The target is a TfoX N-terminal domain-containing protein: MKYNETLALRVAERLMHIPDVEEKEMFSGLVFMVNGKMCIGVSKESMMVRLDPNILENLSDKDGWQQMVMGDRPMKGYISVLEDVLVRNDELDFWVNLALSFNPLAKASKRNNRKAANL

The starting antibody Fv, with its heavy and light chains each numbered sequentially: VH: QVQLVQSGAEVKKPGSSVKVSCKASGYTPEIYDDSWVRQAPGQGLEYLGYIYDAFDYDNYNDKFKGRVTITADKSTSTAYMELSSLRSEDTAVYYCARELYKGDDILENVWGQGTMVTVSS VL: DVVMTQSPLSLPVTLGQPASISCRSSQSLVNSNGHSALYWFQQRPGQSPRRLIYKISKRDSGVPDRFSGSGSGTDFTLKISRVEAEDVGVYYCMQVNEEPDTFGQGTKLEIK

Co-folded model of the target and the binder:
Amino acid sequence: MKYNETLALRVAERLMHIPDVEEKEMFSGLVFMVNGKMCIGVSKESMMVRLDPNILENLSDKDGWQQMVMGDRPMKGYISVLEDVLVRNDELDFWVNLALSFNPLAKASKRNNRKAANL
Amino acid sequence: QVQLVQSGAEVKKPGSSVKVSCKASGYTPEIYDDSWVRQAPGQGLEYLGYIYDAFDYDNYNDKFKGRVTITADKSTSTAYMELSSLRSEDTAVYYCARELYKGDDILENVWGQGTMVTVSS
Amino acid sequence: DVVMTQSPLSLPVTLGQPASISCRSSQSLVNSNGHSALYWFQQRPGQSPRRLIYKISKRDSGVPDRFSGSGSGTDFTLKISRVEAEDVGVYYCMQVNEEPDTFGQGTKLEIK
């Protein structure tokens, strides 16, 4: 498998209460689409989290995460959290909750001409 | 090798819109971005925006945000840039560019041939 | 927006001689990962831009080794060790460290 299956199961468990969740295998990992929007990704050694870019200044003292960068470009609102940090359930809860709190505000790749209002 | 071929030159009236296409041929990795840059006659390069279609991510230069829309069609390997409410100062050559990645590392940067858009009364 | 300032804007050079182009950013280009996001492009007359250098000093595939980049913080340099006729064109620096991406004004290299 190209991703941490144990971590993916722990993420899925925390999303069980949400009716519109799809899992997609992509980027050599597993991506959780919540309300038709990319929300959390699980890879072999890390977890991608989509969150409010404005809160990142508040996280500068927190260890175990970094700004997601593709090549040299920062992807605002996407961060990478190391698997090591996520062994602790309270850390996983923290990051999952941040992703879920942003999800209603996140934009979809298509111009919300479908069920983007299932909040 | 990846090649980008853009649609042909356009002559437009002020207030109209233009949509330039950029078709990729050759191998394309899973992760890439499409960006758009313009160059007015005799001027330097000006960034419009880019998309990572696979990540539901875009970024637009605020100067053009509200007039520029960048989209992609994976089934045809074609990116599009649409500029609305055209003005004479939008007269420029419009370029598409693609950054190819291997994992999170830069692999290759490819440019289209450019599309001249002329806005005149 | 990060302002990128190039000097000189016009650079006449004798064939076979070195050339040096300076680029200064209005703020440091060291991202949160400790990498600098500074690129150099060449635009030959009548052609599309072509990237020469990424990450300050790394050459793209197919770029001759007479091109080199250096610098840190806010000050960056593109050098051509021996200018050839095919090097005529306009050179641009670009930062991708902060959105939006921004270019310098360009440096026109000419053979005198």

All structures and binding effects here are computed predictions, not laboratory measurements.

## Variant 1

We begin with heavy D56→N/D104→P and light Y39→N, and the predicted direction for binding is downward. Heavy N56 still rests against target S109, but without the hydrogen bond. Proline, which has no backbone NH, loses the bond from heavy 104 to target G71, and light N39 hardly reaches target D72, which the tyrosine bonded. Any of these losses could contribute, and the starting design remains our reference.

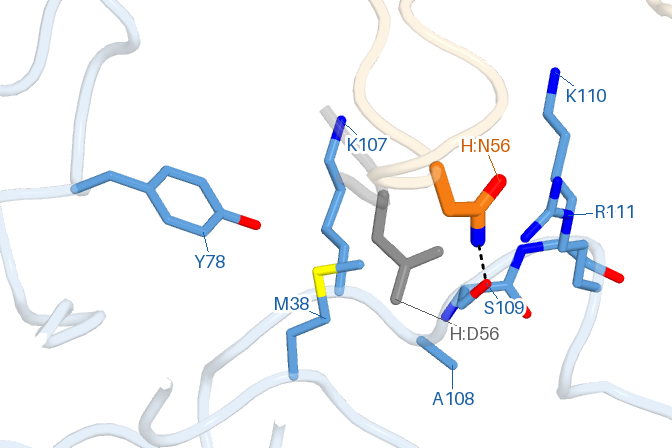
Heavy D56→N, with the old side chain gray, the new one orange, and target residues including K107, A108 and S109 blue. These views use one predicted model apiece and draw its polar contacts as dashes; the text counts only contacts that most of the models share.

## Variant 2

Our calculations indicate that heavy S35→E is roughly neutral toward complex formation. Serine only grazes target R73, whereas glutamate forms a salt bridge with it, and heavy Y47 adds a hydrogen bond. That arginine already pairs with heavy D33 and light D101, so perhaps another acid has little to offer. The reference stays.

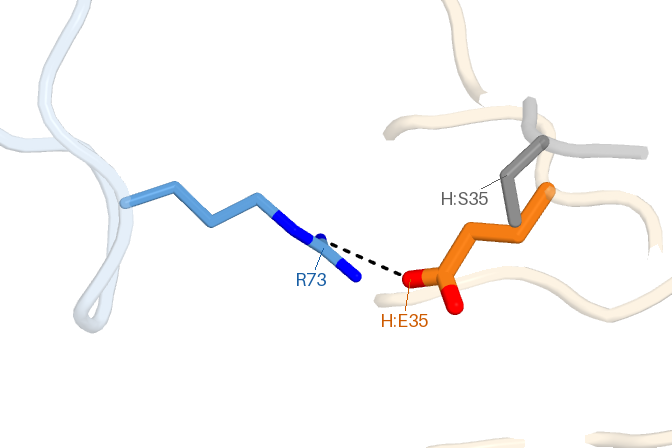
Heavy S35→E beside target R73.

## Variant 3

Given heavy E30→W/F55→M and light S36→K, the model expects essentially unaltered binding. Heavy W30 gives up a hydrogen bond to the backbone of target F27, heavy M55 stays among the target's methionines, and light 36 remains peripheral. Elsewhere, salt bridges to target R111 and D72 appear while the one to K107 goes. Gains and losses may cancel, and nothing is carried forward.

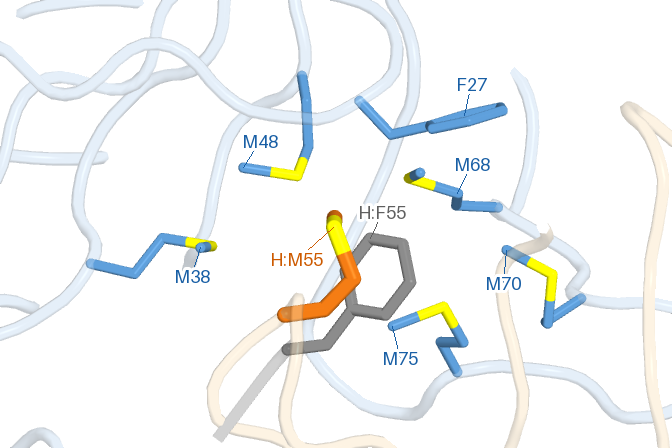
Heavy F55→M among target F27, M38, M48, M68, M70 and M75.

## Variant 4

Bearing heavy Y52→W/Y101→N and light N31→K, the binder is predicted to bind less strongly. Heavy W52 still lies against target M70 and M75 but lacks the tyrosine's bond to the M70 backbone. Heavy N101 lets go of target M70 and G71, and light 31 loses a marginal contact. Heavy D104 and I106 also release target G71, so a looser hold on this loop is a plausible cause.

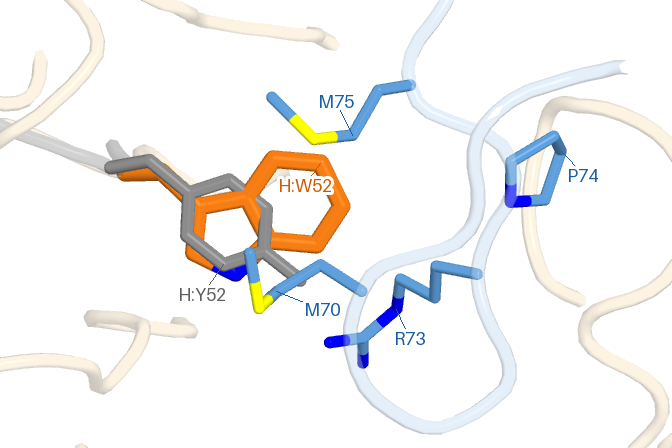
Heavy Y52→W with target M70, R73, P74 and M75.

## Variant 5

For heavy F55→Y, predicted binding moves in neither direction. The ring stays in the hydrophobic patch around target F27, M48, M68 and M75, trading M70 for M38 and adding a hydrogen bond to target S28. That bond may only repay the cost of taking the hydroxyl out of water. We keep phenylalanine.

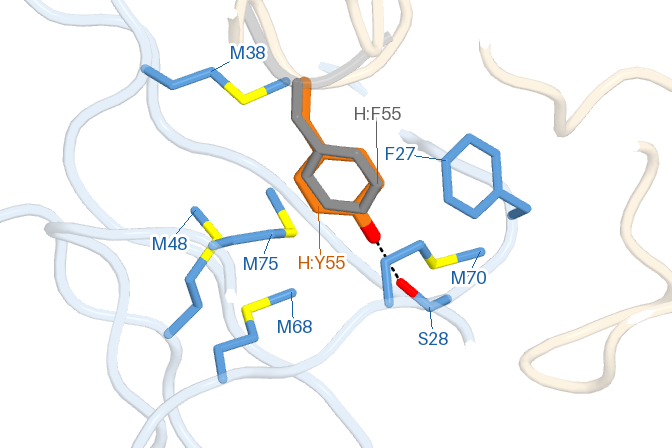
Heavy F55→Y with target F27, S28 and the surrounding methionines.

## Variant 6

Our calculations indicate that heavy D56→Q favors complex formation. Aspartate engages only target S109. Glutamine instead hydrogen-bonds to target R50 and the backbone of G36 and M38, and lies along K37. The likely advantage is a longer side chain whose amide can donate hydrogen bonds as well as accept them. This variant becomes the reference.

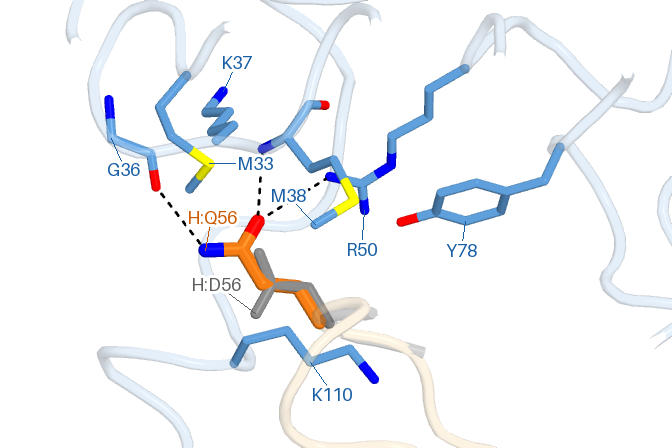
Heavy D56→Q with target G36, K37, M38 and R50.

## Variant 7

Given heavy Q56→P, the model expects diminished binding. Proline touches target M26 and M33, but the glutamine's hydrogen bonds vanish, the binder shifts on the target, and heavy E30 loses its bond to target F27. New contacts with target K110 and R111 apparently cannot compensate, so glutamine stays.

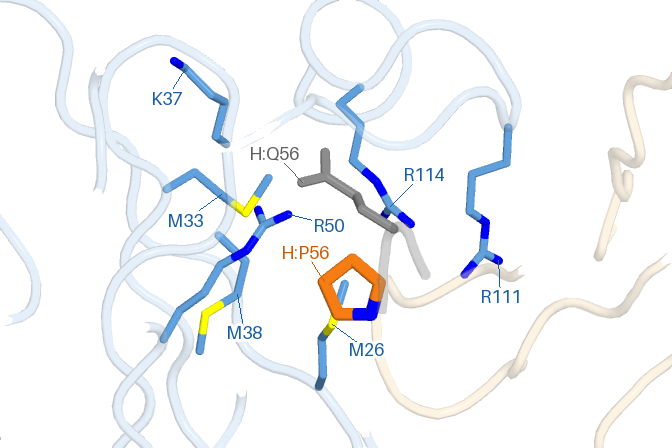
Heavy Q56→P with target M26, M33, K37, M38 and R50.

## Variant 8

With heavy F55→M/D104→F, the binder is predicted to hold the target more strongly. Heavy F104 keeps the backbone bond to target G71 and extends its packing from M70 to M68. Heavy M55 stays in its patch, gaining target M38 while leaving M48 and M70, and light K55 forms a salt bridge with target D72. An aromatic ring plausibly suits those methionines better than an acid, though the substitutions are not tested separately. Both enter the reference.

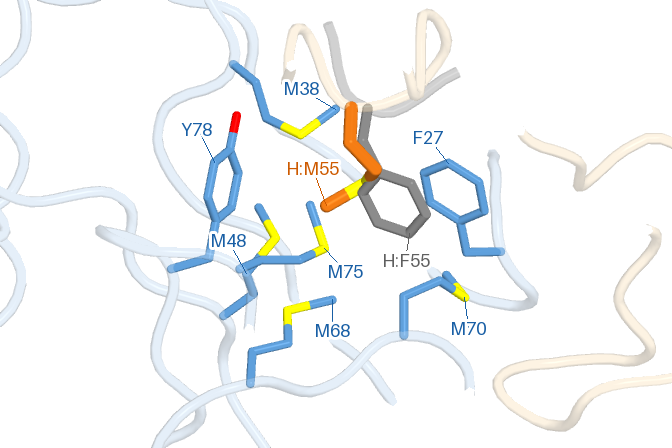
Heavy F55→M with target F27, M38, M68, M75 and Y78.

## Variant 9

Next comes heavy Y52→L, and predicted binding holds about level. Leucine covers target M70 and M75 as tyrosine does. In this reference the tyrosine has already lost its bond to the M70 backbone, so its hydroxyl may have little left to contribute. The reference is unchanged.

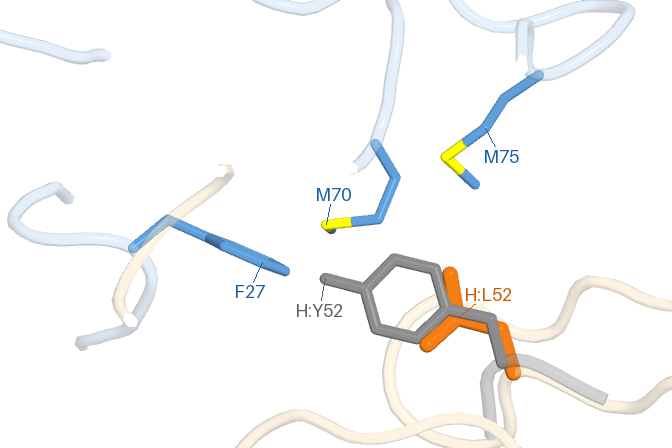
Heavy Y52→L beside target F27, M70 and M75.

## Variant 10

By our calculations, heavy Y52→V is about neutral toward complex formation. The shorter valine only brushes target M70 and leaves M75, while heavy E30 picks up packing against target M26 and F27. This position seems to tolerate a smaller hydrophobic residue, but the reference keeps tyrosine.

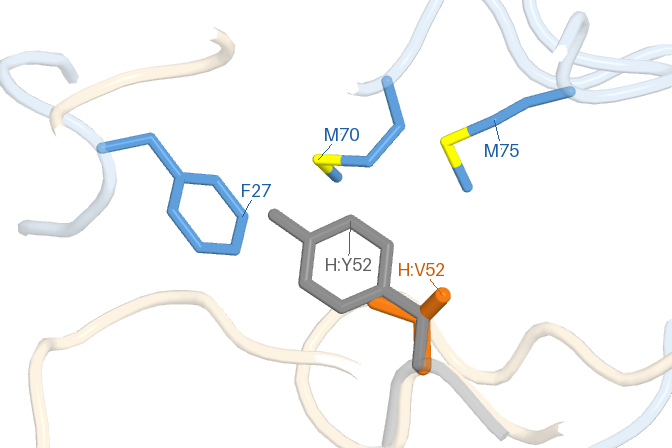
Heavy Y52→V beside target F27, M70 and M75.

## Variant 11

Given heavy M55→F/Q56→D/F104→N, the model expects greatly diminished binding. Heavy D56 makes a salt bridge with target R50 but loses G36 and K37. Heavy N104 keeps the backbone bond to target G71 and loses M68, while heavy F55 remains well packed. Even with that new salt bridge the combination is rejected, and the substitutions at 56 and 104 are the likelier causes.

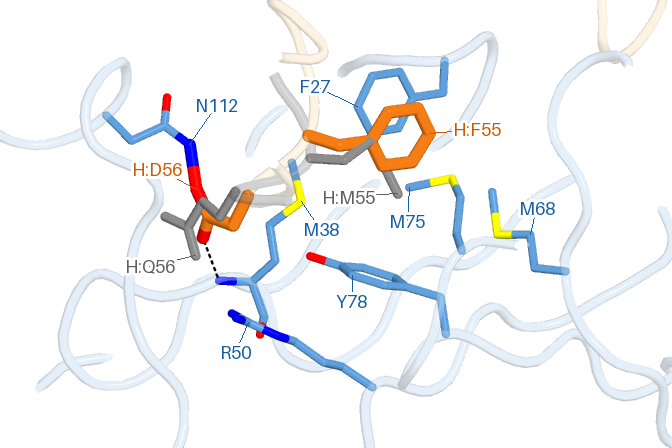
Heavy M55→F/Q56→D with target F27, M38, R50, M75 and Y78.

## Variant 12

Bearing heavy Y57→W and light S32→H, the binder is predicted to bind far less strongly. Heavy Y57 nestles against target M75, K76 and Y78 and bonds to the K76 backbone, whereas tryptophan retains only the K76 packing. Heavy D33 and S35 also lose their links to target R73. Light 32 gives up just a faint touch on target Q67, so a poor fit of the bulkier ring is the more probable explanation.

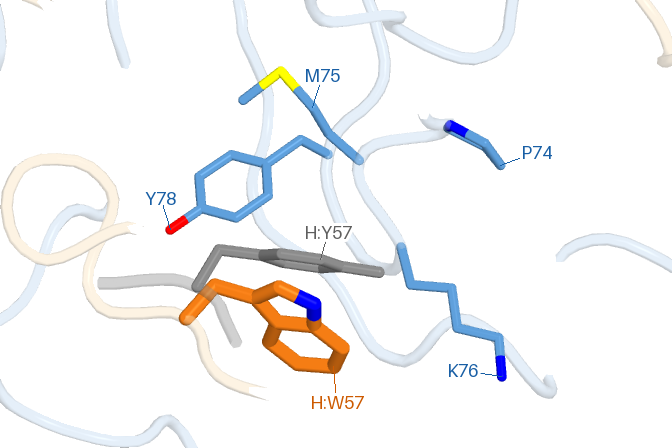
Heavy Y57→W with target P74, M75, K76 and Y78.

## Variant 13

For heavy Q56→D with light E99→Y, the predicted direction is steeply downward. The glutamine's network with target G36, M38 and R50 gives way to simple contact with S109, and light Y99 loses the glutamate's contact with target K76. This agrees with the earlier preference for glutamine, although the light-chain substitution may share the cost.

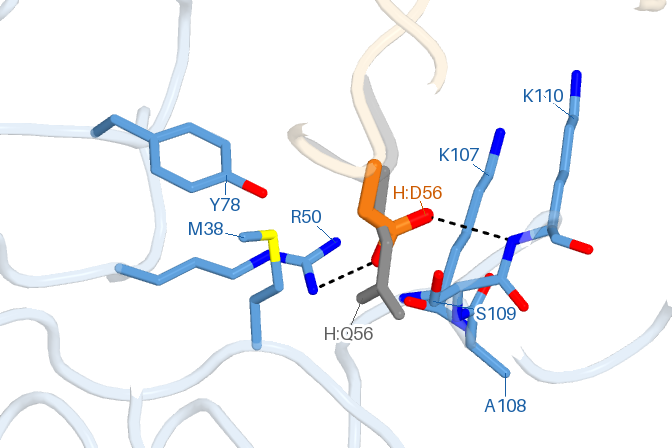
Heavy Q56→D with target M38, R50, A108 and S109.

## Variant 14

Our calculations indicate that heavy Y52→L/M55→F with light H35→D favors complex formation. Heavy L52 keeps target M70 and M75, and heavy F55 gains target M48 and M70 while giving up M68. Light 35 has no stable contact before or after. Fuller packing by the ring may help, but the contacts cannot assign the credit. All three substitutions pass into the reference.

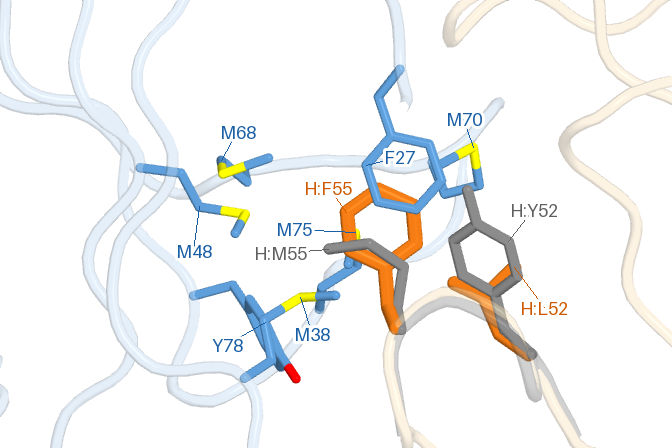
Heavy Y52→L/M55→F with target F27, M38, M48, M70, M75 and Y78.

## Variant 15

Given heavy L52→G/F55→L and light V96→I, the model expects much weaker binding. Heavy G52 has no side chain to offer, heavy L55 reaches only target M75 and Y78, and light I96 keeps target R73 but loses D72. The binder also changes position, and heavy Q56 parts from target G36 and K37. Removing so much hydrophobic bulk may unseat the whole CDR-H2 loop.

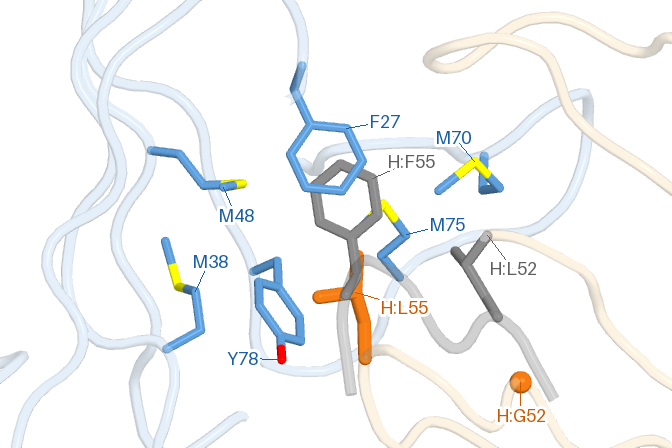
Heavy L52→G/F55→L with target F27, M38, M48, M70, M75 and Y78.

## Variant 16

Carrying heavy Q56→D/Y57→G and light S32→N, the binder is predicted to bind far less strongly. Heavy D56 pairs with target R50 but loses the bonds to the G36 and M38 backbone, and heavy G57 abandons target M75, K76 and Y78. Light N32 settles closer against target Q67, which is apparently too little to offset these losses. The reference stands.

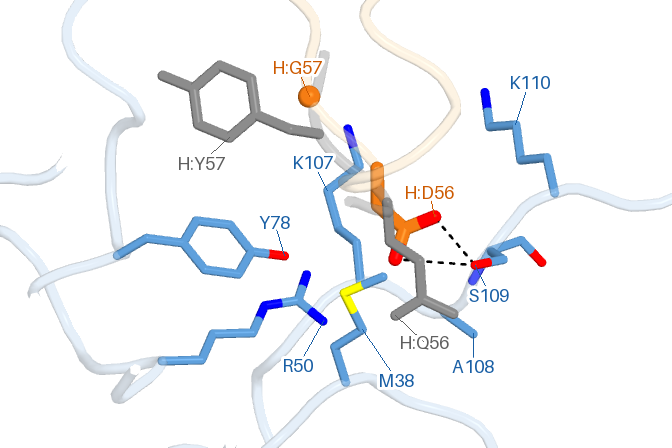
Heavy Q56→D/Y57→G with target M38, R50, Y78 and S109.

## What the predictions favor

The best design is variant 14, predicted to bind far better than the start. It carries heavy Y52→L/D56→Q/D104→F and light H35→D, with heavy 55 back at phenylalanine.

Its sequence is: VH: QVQLVQSGAEVKKPGSSVKVSCKASGYTPEIYDDSWVRQAPGQGLEYLGYILDAFQYDNYNDKFKGRVTITADKSTSTAYMELSSLRSEDTAVYYCARELYKGFDILENVWGQGTMVTVSS VL: DVVMTQSPLSLPVTLGQPASISCRSSQSLVNSNGDSALYWFQQRPGQSPRRLIYKISKRDSGVPDRFSGSGSGTDFTLKISRVEAEDVGVYYCMQVNEEPDTFGQGTKLEIK

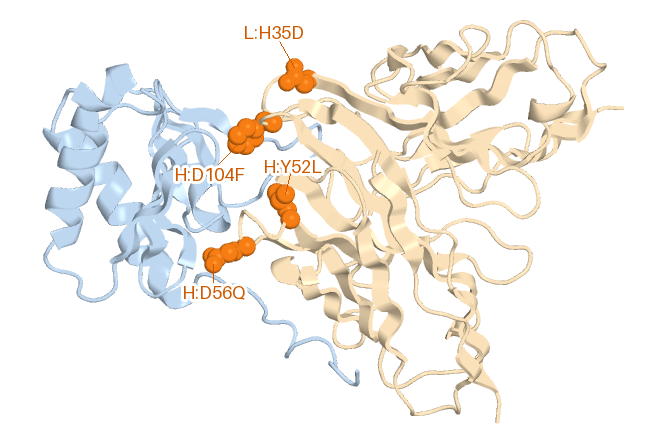
The whole final complex, with the target pale blue, the binder pale orange, and side chains that differ from the start as orange spheres.

The predictions place the core of this interface at heavy 55 to 57. At 55 they favor a large hydrophobic side chain against target F27 and the methionines, with phenylalanine in the best design and methionine or tyrosine tolerated. At 56 they favor glutamine, bonding to the target backbone and R50, and this is the only improvement isolated by a single substitution. At 57 they appear to favor tyrosine, which combines packing with a bond to the backbone of target K76.

Around that core, heavy 52 accepts tyrosine, leucine or valine. Heavy F104 and Y101 cover the target loop around M68, M70 and G71, though the support for aromatics there comes from combined substitutions. Target D72 is met by light Y39 and K55, and target R73 by heavy D33 and light D101, where a further acid brings no predicted gain.

The predictions argue against aspartate or proline at heavy 56. With less certainty, since these changes come in combinations, they also argue against glycine or tryptophan at heavy 57, shrinking heavy 52 and 55 together, and replacing the rings at heavy 101, heavy 104 or light 39 with asparagine.